# Tuning a helical minibinder against a Streptomyces DUF6415 protein

The starting design is a 71-residue minibinder that lays two helices against a DUF6415 family natural product biosynthesis protein from Streptomyces.

Target: MHHPTEPFRAGEVELAALIAEATAAGRSLPPQRRLEQLDQRLRVELQRLAAIVQAHADGMNRGGRDWYCRDWALGATRNALRDPLATSVIPAAAHVAELGRLLGQLTGYVGKER

Starting design: GDDDDDEEMLLDELEDLEDLLERYKGDDKDGDEDIEALKKKLKKYKERQREFKRFFDKDDEEDEERRKEEQ

Structure prediction before any mutation:
């Protein structure tokens, strides 16, 4: 007799959808207003997940391969968050796609620690 | 194996930026500032890719030396 699997968590579904839409922004070229909405959500989630991944990295051996991969991703995230969203659609879409790929990367690191 | 996933992300971002550049290259009147912004981001990512590969070249060199010794 098989038990049903647990239902999919709403927060995980919403995060995956955010990552997918943002990562595709360079191809879909949504209007600037949508890019601004994605940017706001992406920055909130990136800051939250970066804190979690940073705490994981702090517990690792510095200079090891796993530590370095996480430190690299955290550095890339900090650099990307430093720049404001561009005011024209093309560079704004490129930036949103960058944030989306970083969010996917950090989400992967958080998932490995669960 | 997370370094392979991270390098793939960098390569995908480079490809997306190059595609954007090609797609909008012919829109001279409104695209010059956009083209320059994309070129700056592309240069930044190429520098990141080189830095990433430099940090992990030691592991690749060890694997390459083992393979050569087996030949």
């Amino acid at each position: 007799m098989h038990h049903p699997t647990e239902p999919f968590r709403a927060g995980e579904v919403e995060l995956a959808a955010l990552i997918a839409e943002a990562t595709a922004a360079g191809r879909s070229l949504p209007p600037q207003r949508r890019l601004e909405q994605l940017d706001q959500r992406l920055r909130v989630e990136l800051q939250r997940l970066a804190a979690i991944v940073q705490a994981h990295a702090d517990g690792m051996n510095r200079g090891g391969r796993d530590w370095y991969c996480r430190d690299w991703a955290l550095g890339a995230t900090r650099n990307a968050l430093r720049d404001p969203l561009a005011t024209s659609v093309i560079p704004a879409a490129a930036h949103v796609a960058e944030l989306g790929r970083l969010l996917g990367q950090l989400t992967g690191y958080v998932g490995k620690e669960r | 194996g997370d370094d392979d996933d991270d390098e793939e992300m960098l390569l995908d971002e480079l490809e997306d930026l190059e595609d954007l550049l090609e797609r909008y290259k012919g829109d001279d009147k409104d695209g010059d500032e956009d083209i320059e912004a994309l070129k700056k981001k592309l240069k930044k990512y190429k520098e990141r890719q080189r830095e990433f590969k430099r940090f992990f070249d030691k592991d690749d060199e060890e694997d390459e030396e083992r393979r050569k010794e087996e030949q």

The binder's first helix presents acidic side chains to the target's Arg65, Arg70, Arg101 and Lys112. Its second helix runs from the target's Ile90 and Pro91, past Glu98, to an aromatic patch at Tyr68 and Trp72.

All structures and outcomes here are computed, and none has been checked by experiment. Each round modifies the working design, the best so far, and only improvements carry forward.

## Around the target's Glu98, Trp72 and Arg65

Round 1 pairs Y45H with E51M in the second helix. The binder's Tyr45 hydrogen-bonds to and rests against target Glu98, while Glu51 lies on target Trp72. Predicted affinity is essentially unchanged. Both new residues keep their partners, though His45 lacks the hydrogen bond, which may therefore be dispensable.

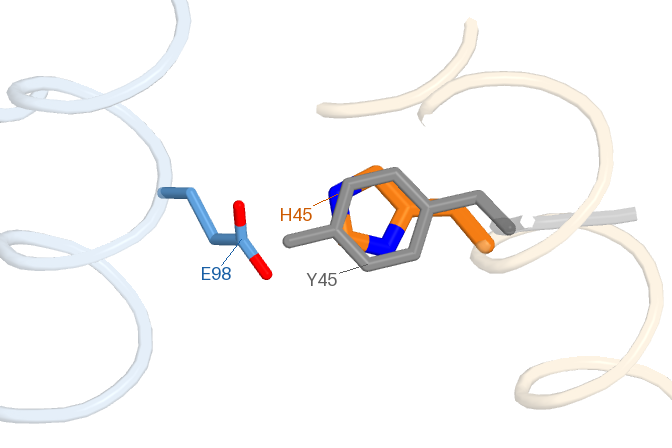
Y45H beside target Glu98, with the old side chain gray, the new one orange and the target blue. Each close-up shows one of several predicted models, with close polar atoms joined by dashes; only those that persist from model to model count as bonds in the text.

Round 2 makes D3S in the first helix, where Asp3 forms a salt bridge with target Arg65. The variant is level by the score. Ser3 hydrogen-bonds to the same arginine, so a neutral polar contact seems to suffice.

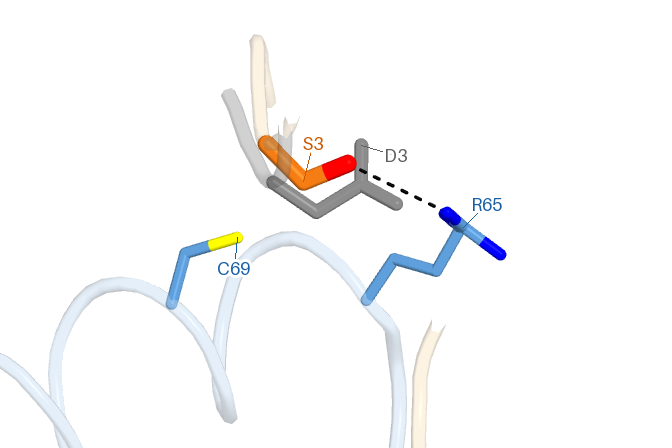
D3S with target Arg65 and Cys69.

Round 3 combines M9H and F52L. The binder's Met9 leans on target Gln105, and its Phe52 on target Trp72. The pair is predicted to destabilize the complex. No reliable placement emerges for this variant. Losing an aromatic ring against the tryptophan could be costly, but this round cannot separate the substitutions.

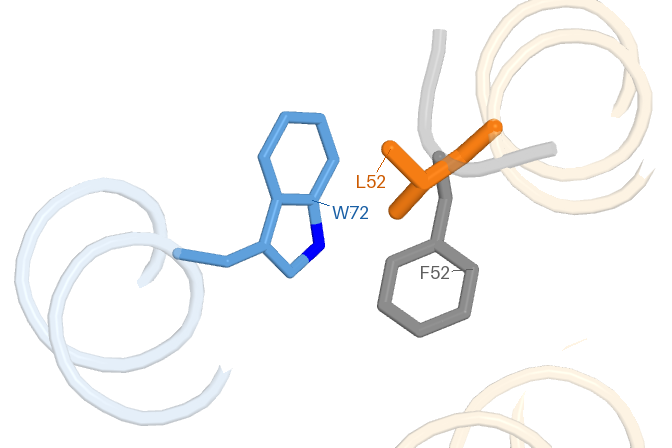
F52L near target Trp72, with the variant laid onto the earlier design's pose.

## The target's Arg101 and Gln105

Round 4 introduces E13R. Glu13, in the first helix, lies against target Glu98 and makes a salt bridge with Arg101. This substitution is expected to reduce affinity. The new contacts are uncertain, but the charge reversal probably turns attraction to Arg101 into repulsion.

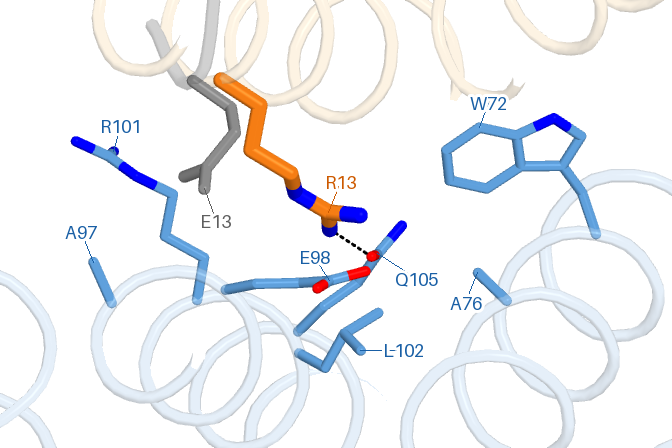
E13R among target residues including Trp72, Glu98 and Arg101.

Round 5 brings back M9H, at the contact with target Gln105, alongside E33S, where the binder's Glu33 has no lasting partner. Predicted stability holds about steady. His9 still rests on Gln105. This tolerance points toward F52L as the liability in round 3, although F52L is not tested alone.

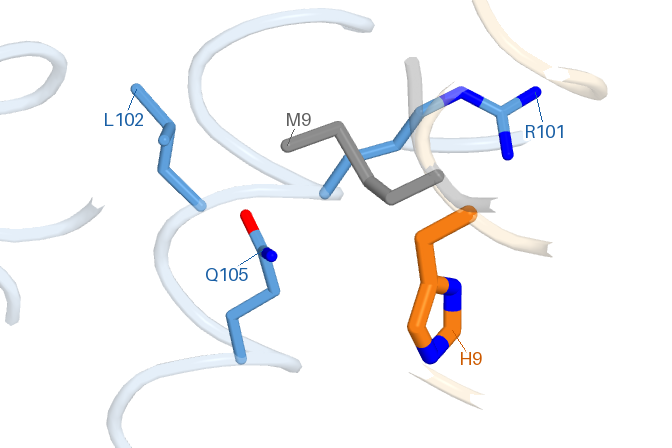
M9H with target Arg101, Leu102 and Gln105.

## The patch around the target's Ile90

Round 6 applies L20Q and D34W. The binder's Leu20 touches target Ala94, while Asp34 hydrogen-bonds to target Ser88 and sits against Pro91. The result is inferior by the score, and its binding geometry is uncertain. Either a polar amide on a nonpolar patch or a bulky indole in place of a small hydrogen-bond acceptor could be responsible.

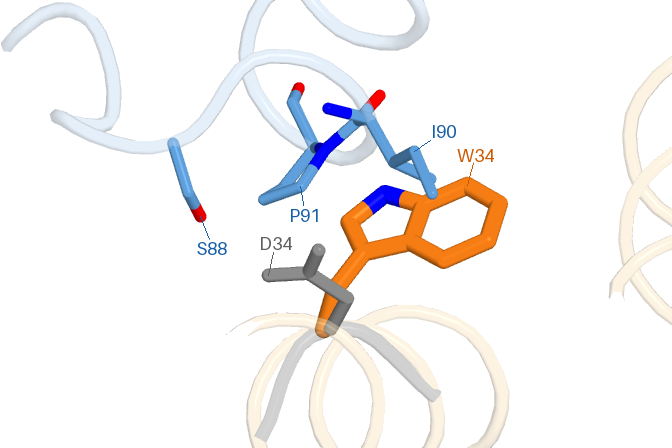
D34W overlaid on the earlier design's pose, near target Ser88, Ile90 and Pro91.

In round 7, Y24F removes the hydroxyl from a first-helix ring that contacts target Leu29 and Ile90. Little change in affinity is expected. Phe24 stays on Ile90 but leaves Leu29, suggesting that the ring's contact with Ile90 is enough in this design.

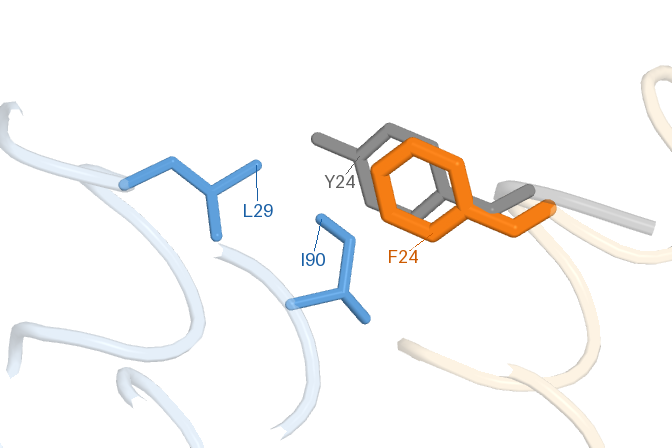
Y24F with target Leu29 and Ile90.

Round 8 makes L38K in the second helix, where Leu38 nestles against target Ile90. It is predicted to destabilize the complex severely. The binder can no longer be placed with confidence, probably because burying a charged amine against a hydrocarbon side chain strips away its water without compensation.

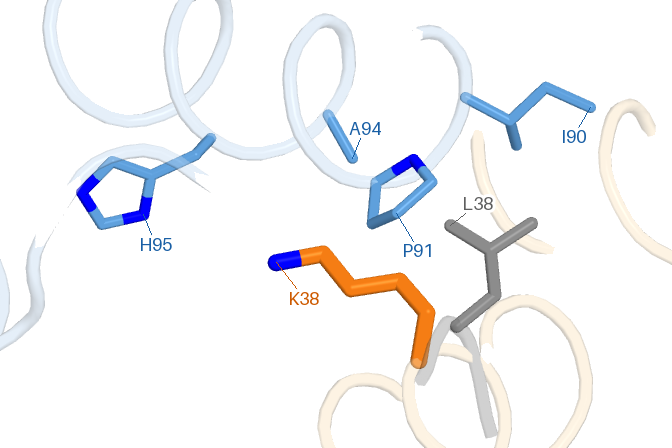
L38K superposed on the earlier design's pose, with target Ile90, Pro91, Ala94 and His95.

## Along both binder helices

Round 9 couples D3Y with M9S, replacing the binder's partners for target Arg65 and Gln105. The score registers no real difference. Tyr3 gives up the salt bridge and only grazes target Cys69, while Ser9 hydrogen-bonds to Gln105. Both positions may be permissive, or a loss and a gain may cancel.

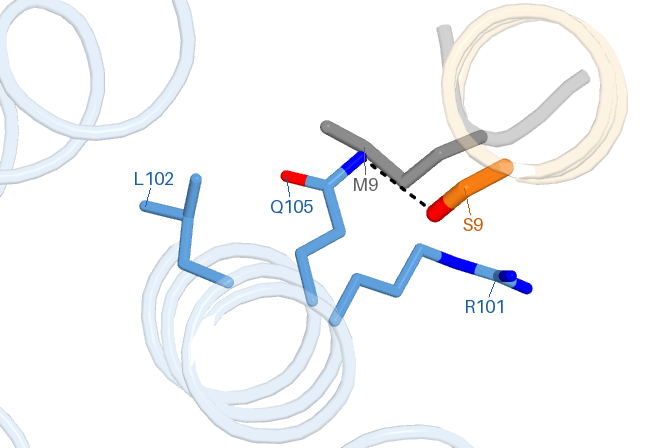
M9S with target Arg101, Leu102 and Gln105.

Round 10 joins Y45H to D60R. Tyr45 hydrogen-bonds to target Glu98, and Asp60, farther along the second helix, has no persistent target contact. Together they are expected to enhance affinity, and both enter the working design. His45 touches Glu98 without the hydrogen bond, Arg60 finds no steady partner, and the binder's Lys41 gains packing against target His95. These contacts do not clearly explain the gain. Y45H accompanied no improvement in round 1, which hints at a role for D60R, but neither is isolated.

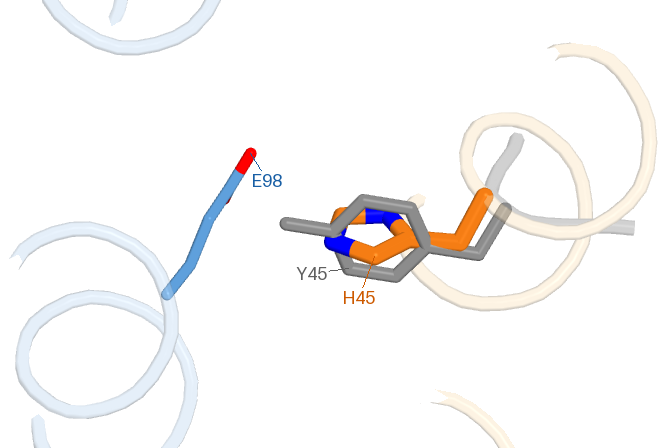
Y45H next to target Glu98.

Round 11 tries M9L with Y24W. In the working design, Met9 contacts target Arg101 and Gln105, and Tyr24 contacts target Ile90. Affinity is expected to fall. Leu9 keeps only Gln105, and Trp24 remains on Ile90. Salt bridges from binder Asp2 to target Arg70 and from binder Lys44 to target Asp83 disappear. The branched leucine or the larger ring may shift how the whole binder sits.

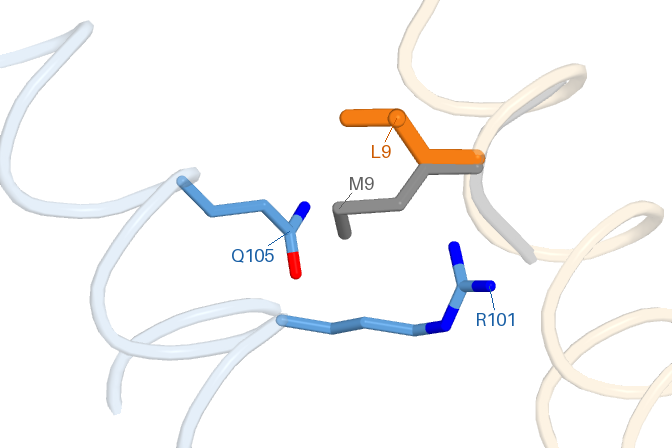
M9L with target Arg101 and Gln105.

Round 12 combines K41R and F55D in the second helix. Lys41 lies across target Ala94 and His95, hydrogen-bonding to the latter and pairing with Glu98, while Phe55 rests on target Tyr68. The variant is far inferior by the score, with no dependable bound arrangement. Arginine may fit the lysine's network poorly, and aspartate cannot reproduce aromatic packing, so either could contribute.

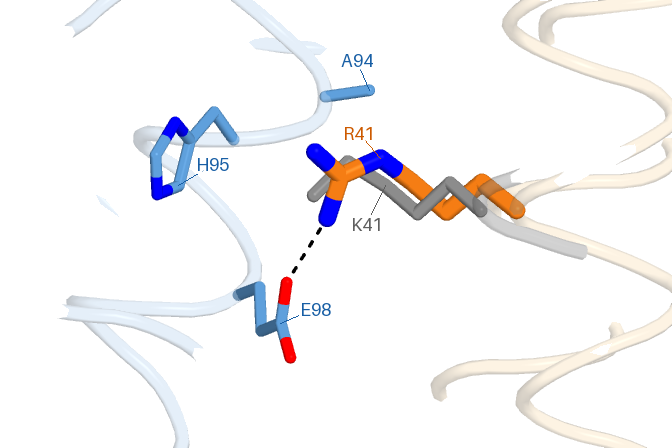
K41R with target Ala94, His95 and Glu98.

Round 13 makes D6Q in the first helix, where Asp6 hydrogen-bonds to target Gln105 and Tyr109. The complex is predicted to be about as stable as before. The longer Gln6 keeps the Tyr109 bond, still touches Gln105, and reaches target Trp72 and the backbone of Cys69. The added contacts may merely offset the lost charge and Gln105 hydrogen bond.

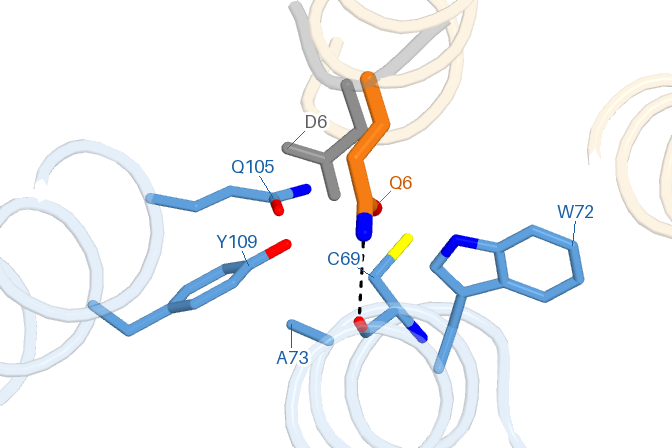
D6Q among target residues including Cys69, Trp72, Gln105 and Tyr109.

## The rims near the target's Gly26, Arg65 and Asp83

Round 14 introduces L20M, at a first-helix leucine that now touches target Ile90. The substitution is predicted to stabilize the complex and is carried forward. Met20 spans target Gly26, Ile90 and Ala94, and the binder's Tyr24 gains a hydrogen bond to the Gly26 backbone. A longer, flexible side chain that stays nonpolar seems to fill this patch better.

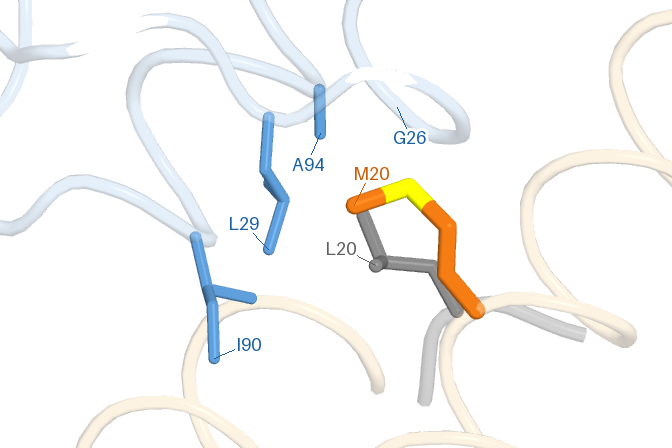
L20M with target Gly26, Leu29, Ile90 and Ala94.

Round 15 pairs K29I with F56I. Lys29, in the binder's loop, makes no regular target contact, whereas Phe56 lies against target Arg65, Tyr68 and Cys69. Superior by the score, this variant becomes the working design. Ile29 remains unengaged, Ile56 touches only Arg65, and the binder's Arg60 now sits near that like charge. The contacts do not account for the improvement, and neither substitution can be credited alone.

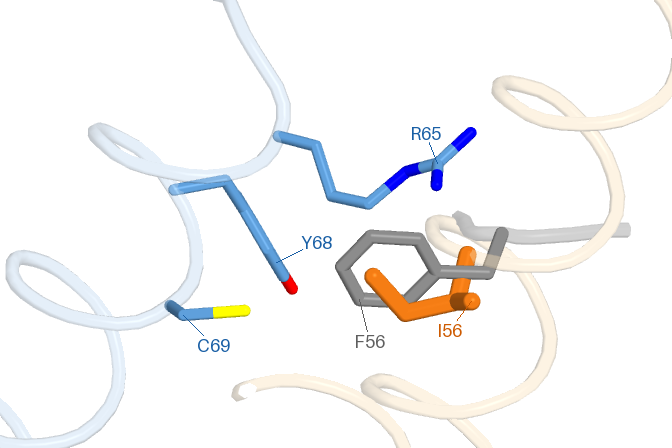
F56I with target Arg65, Tyr68 and Cys69.

Round 16 makes R23K, where the first helix's Arg23 just brushes target Gly26 and Arg27. Expected affinity hardly moves. Lys23 skims Arg27 alone, and so marginal a contact probably does little to distinguish the two cations.

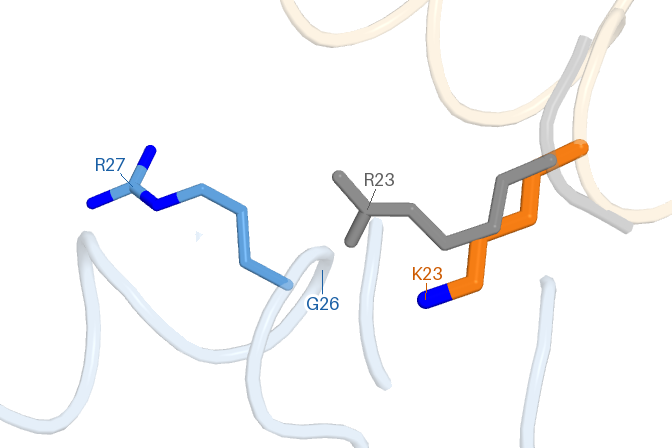
R23K with target Gly26 and Arg27.

Round 17 applies K44R to the second-helix lysine that forms a salt bridge with target Asp83. The two designs are comparable by the score, so lysine stays. Arg44 makes only glancing contact with Asp83, which suggests that this bridge contributes little.

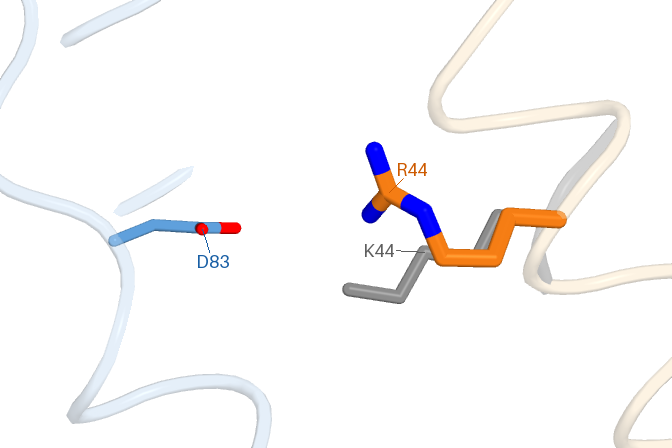
K44R beside target Asp83.

## The whole interface

The best design is that of round 15, carrying L20M, K29I, Y45H, F56I and D60R. It is far superior to the start by the score, and its interface is predicted with confidence.

Final design: GDDDDDEEMLLDELEDLEDMLERYKGDDIDGDEDIEALKKKLKKHKERQREFKRFIDKDREEDEERRKEEQ

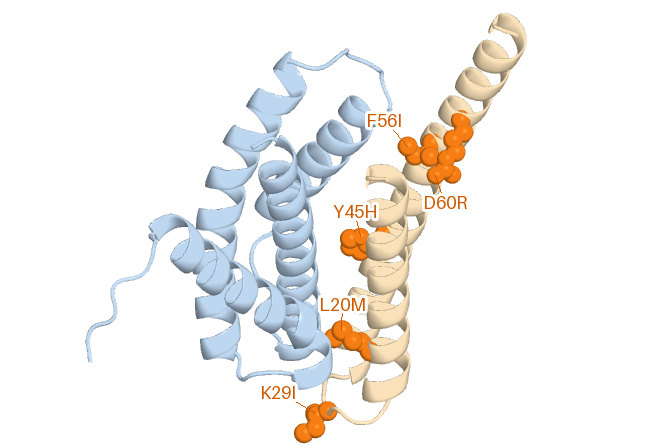
The final complex, with the target pale blue, the binder pale orange and side chains that differ from the start as orange spheres.

The predictions favor nonpolar cover for the target's Ile90 and Ala94: methionine at binder position 20, leucine at 38, and tyrosine or phenylalanine at 24. They also favor an acidic first helix, notably Glu13 near target Arg101. On weaker evidence from paired substitutions, they support keeping the binder's Phe52 and Phe55 against target Trp72 and Tyr68, its Lys41 at target His95 and Glu98, and its Asp34 at target Ser88. His45 with Arg60, and Ile29 with Ile56, are supported only as pairs.

Binder positions 3, 6, 23 and 44 accept the alternatives tried without predicted gain. The changes to avoid are a charge buried against target Ile90, a positive residue at binder position 13 and, less certainly, loss of the rings facing the target's aromatic patch.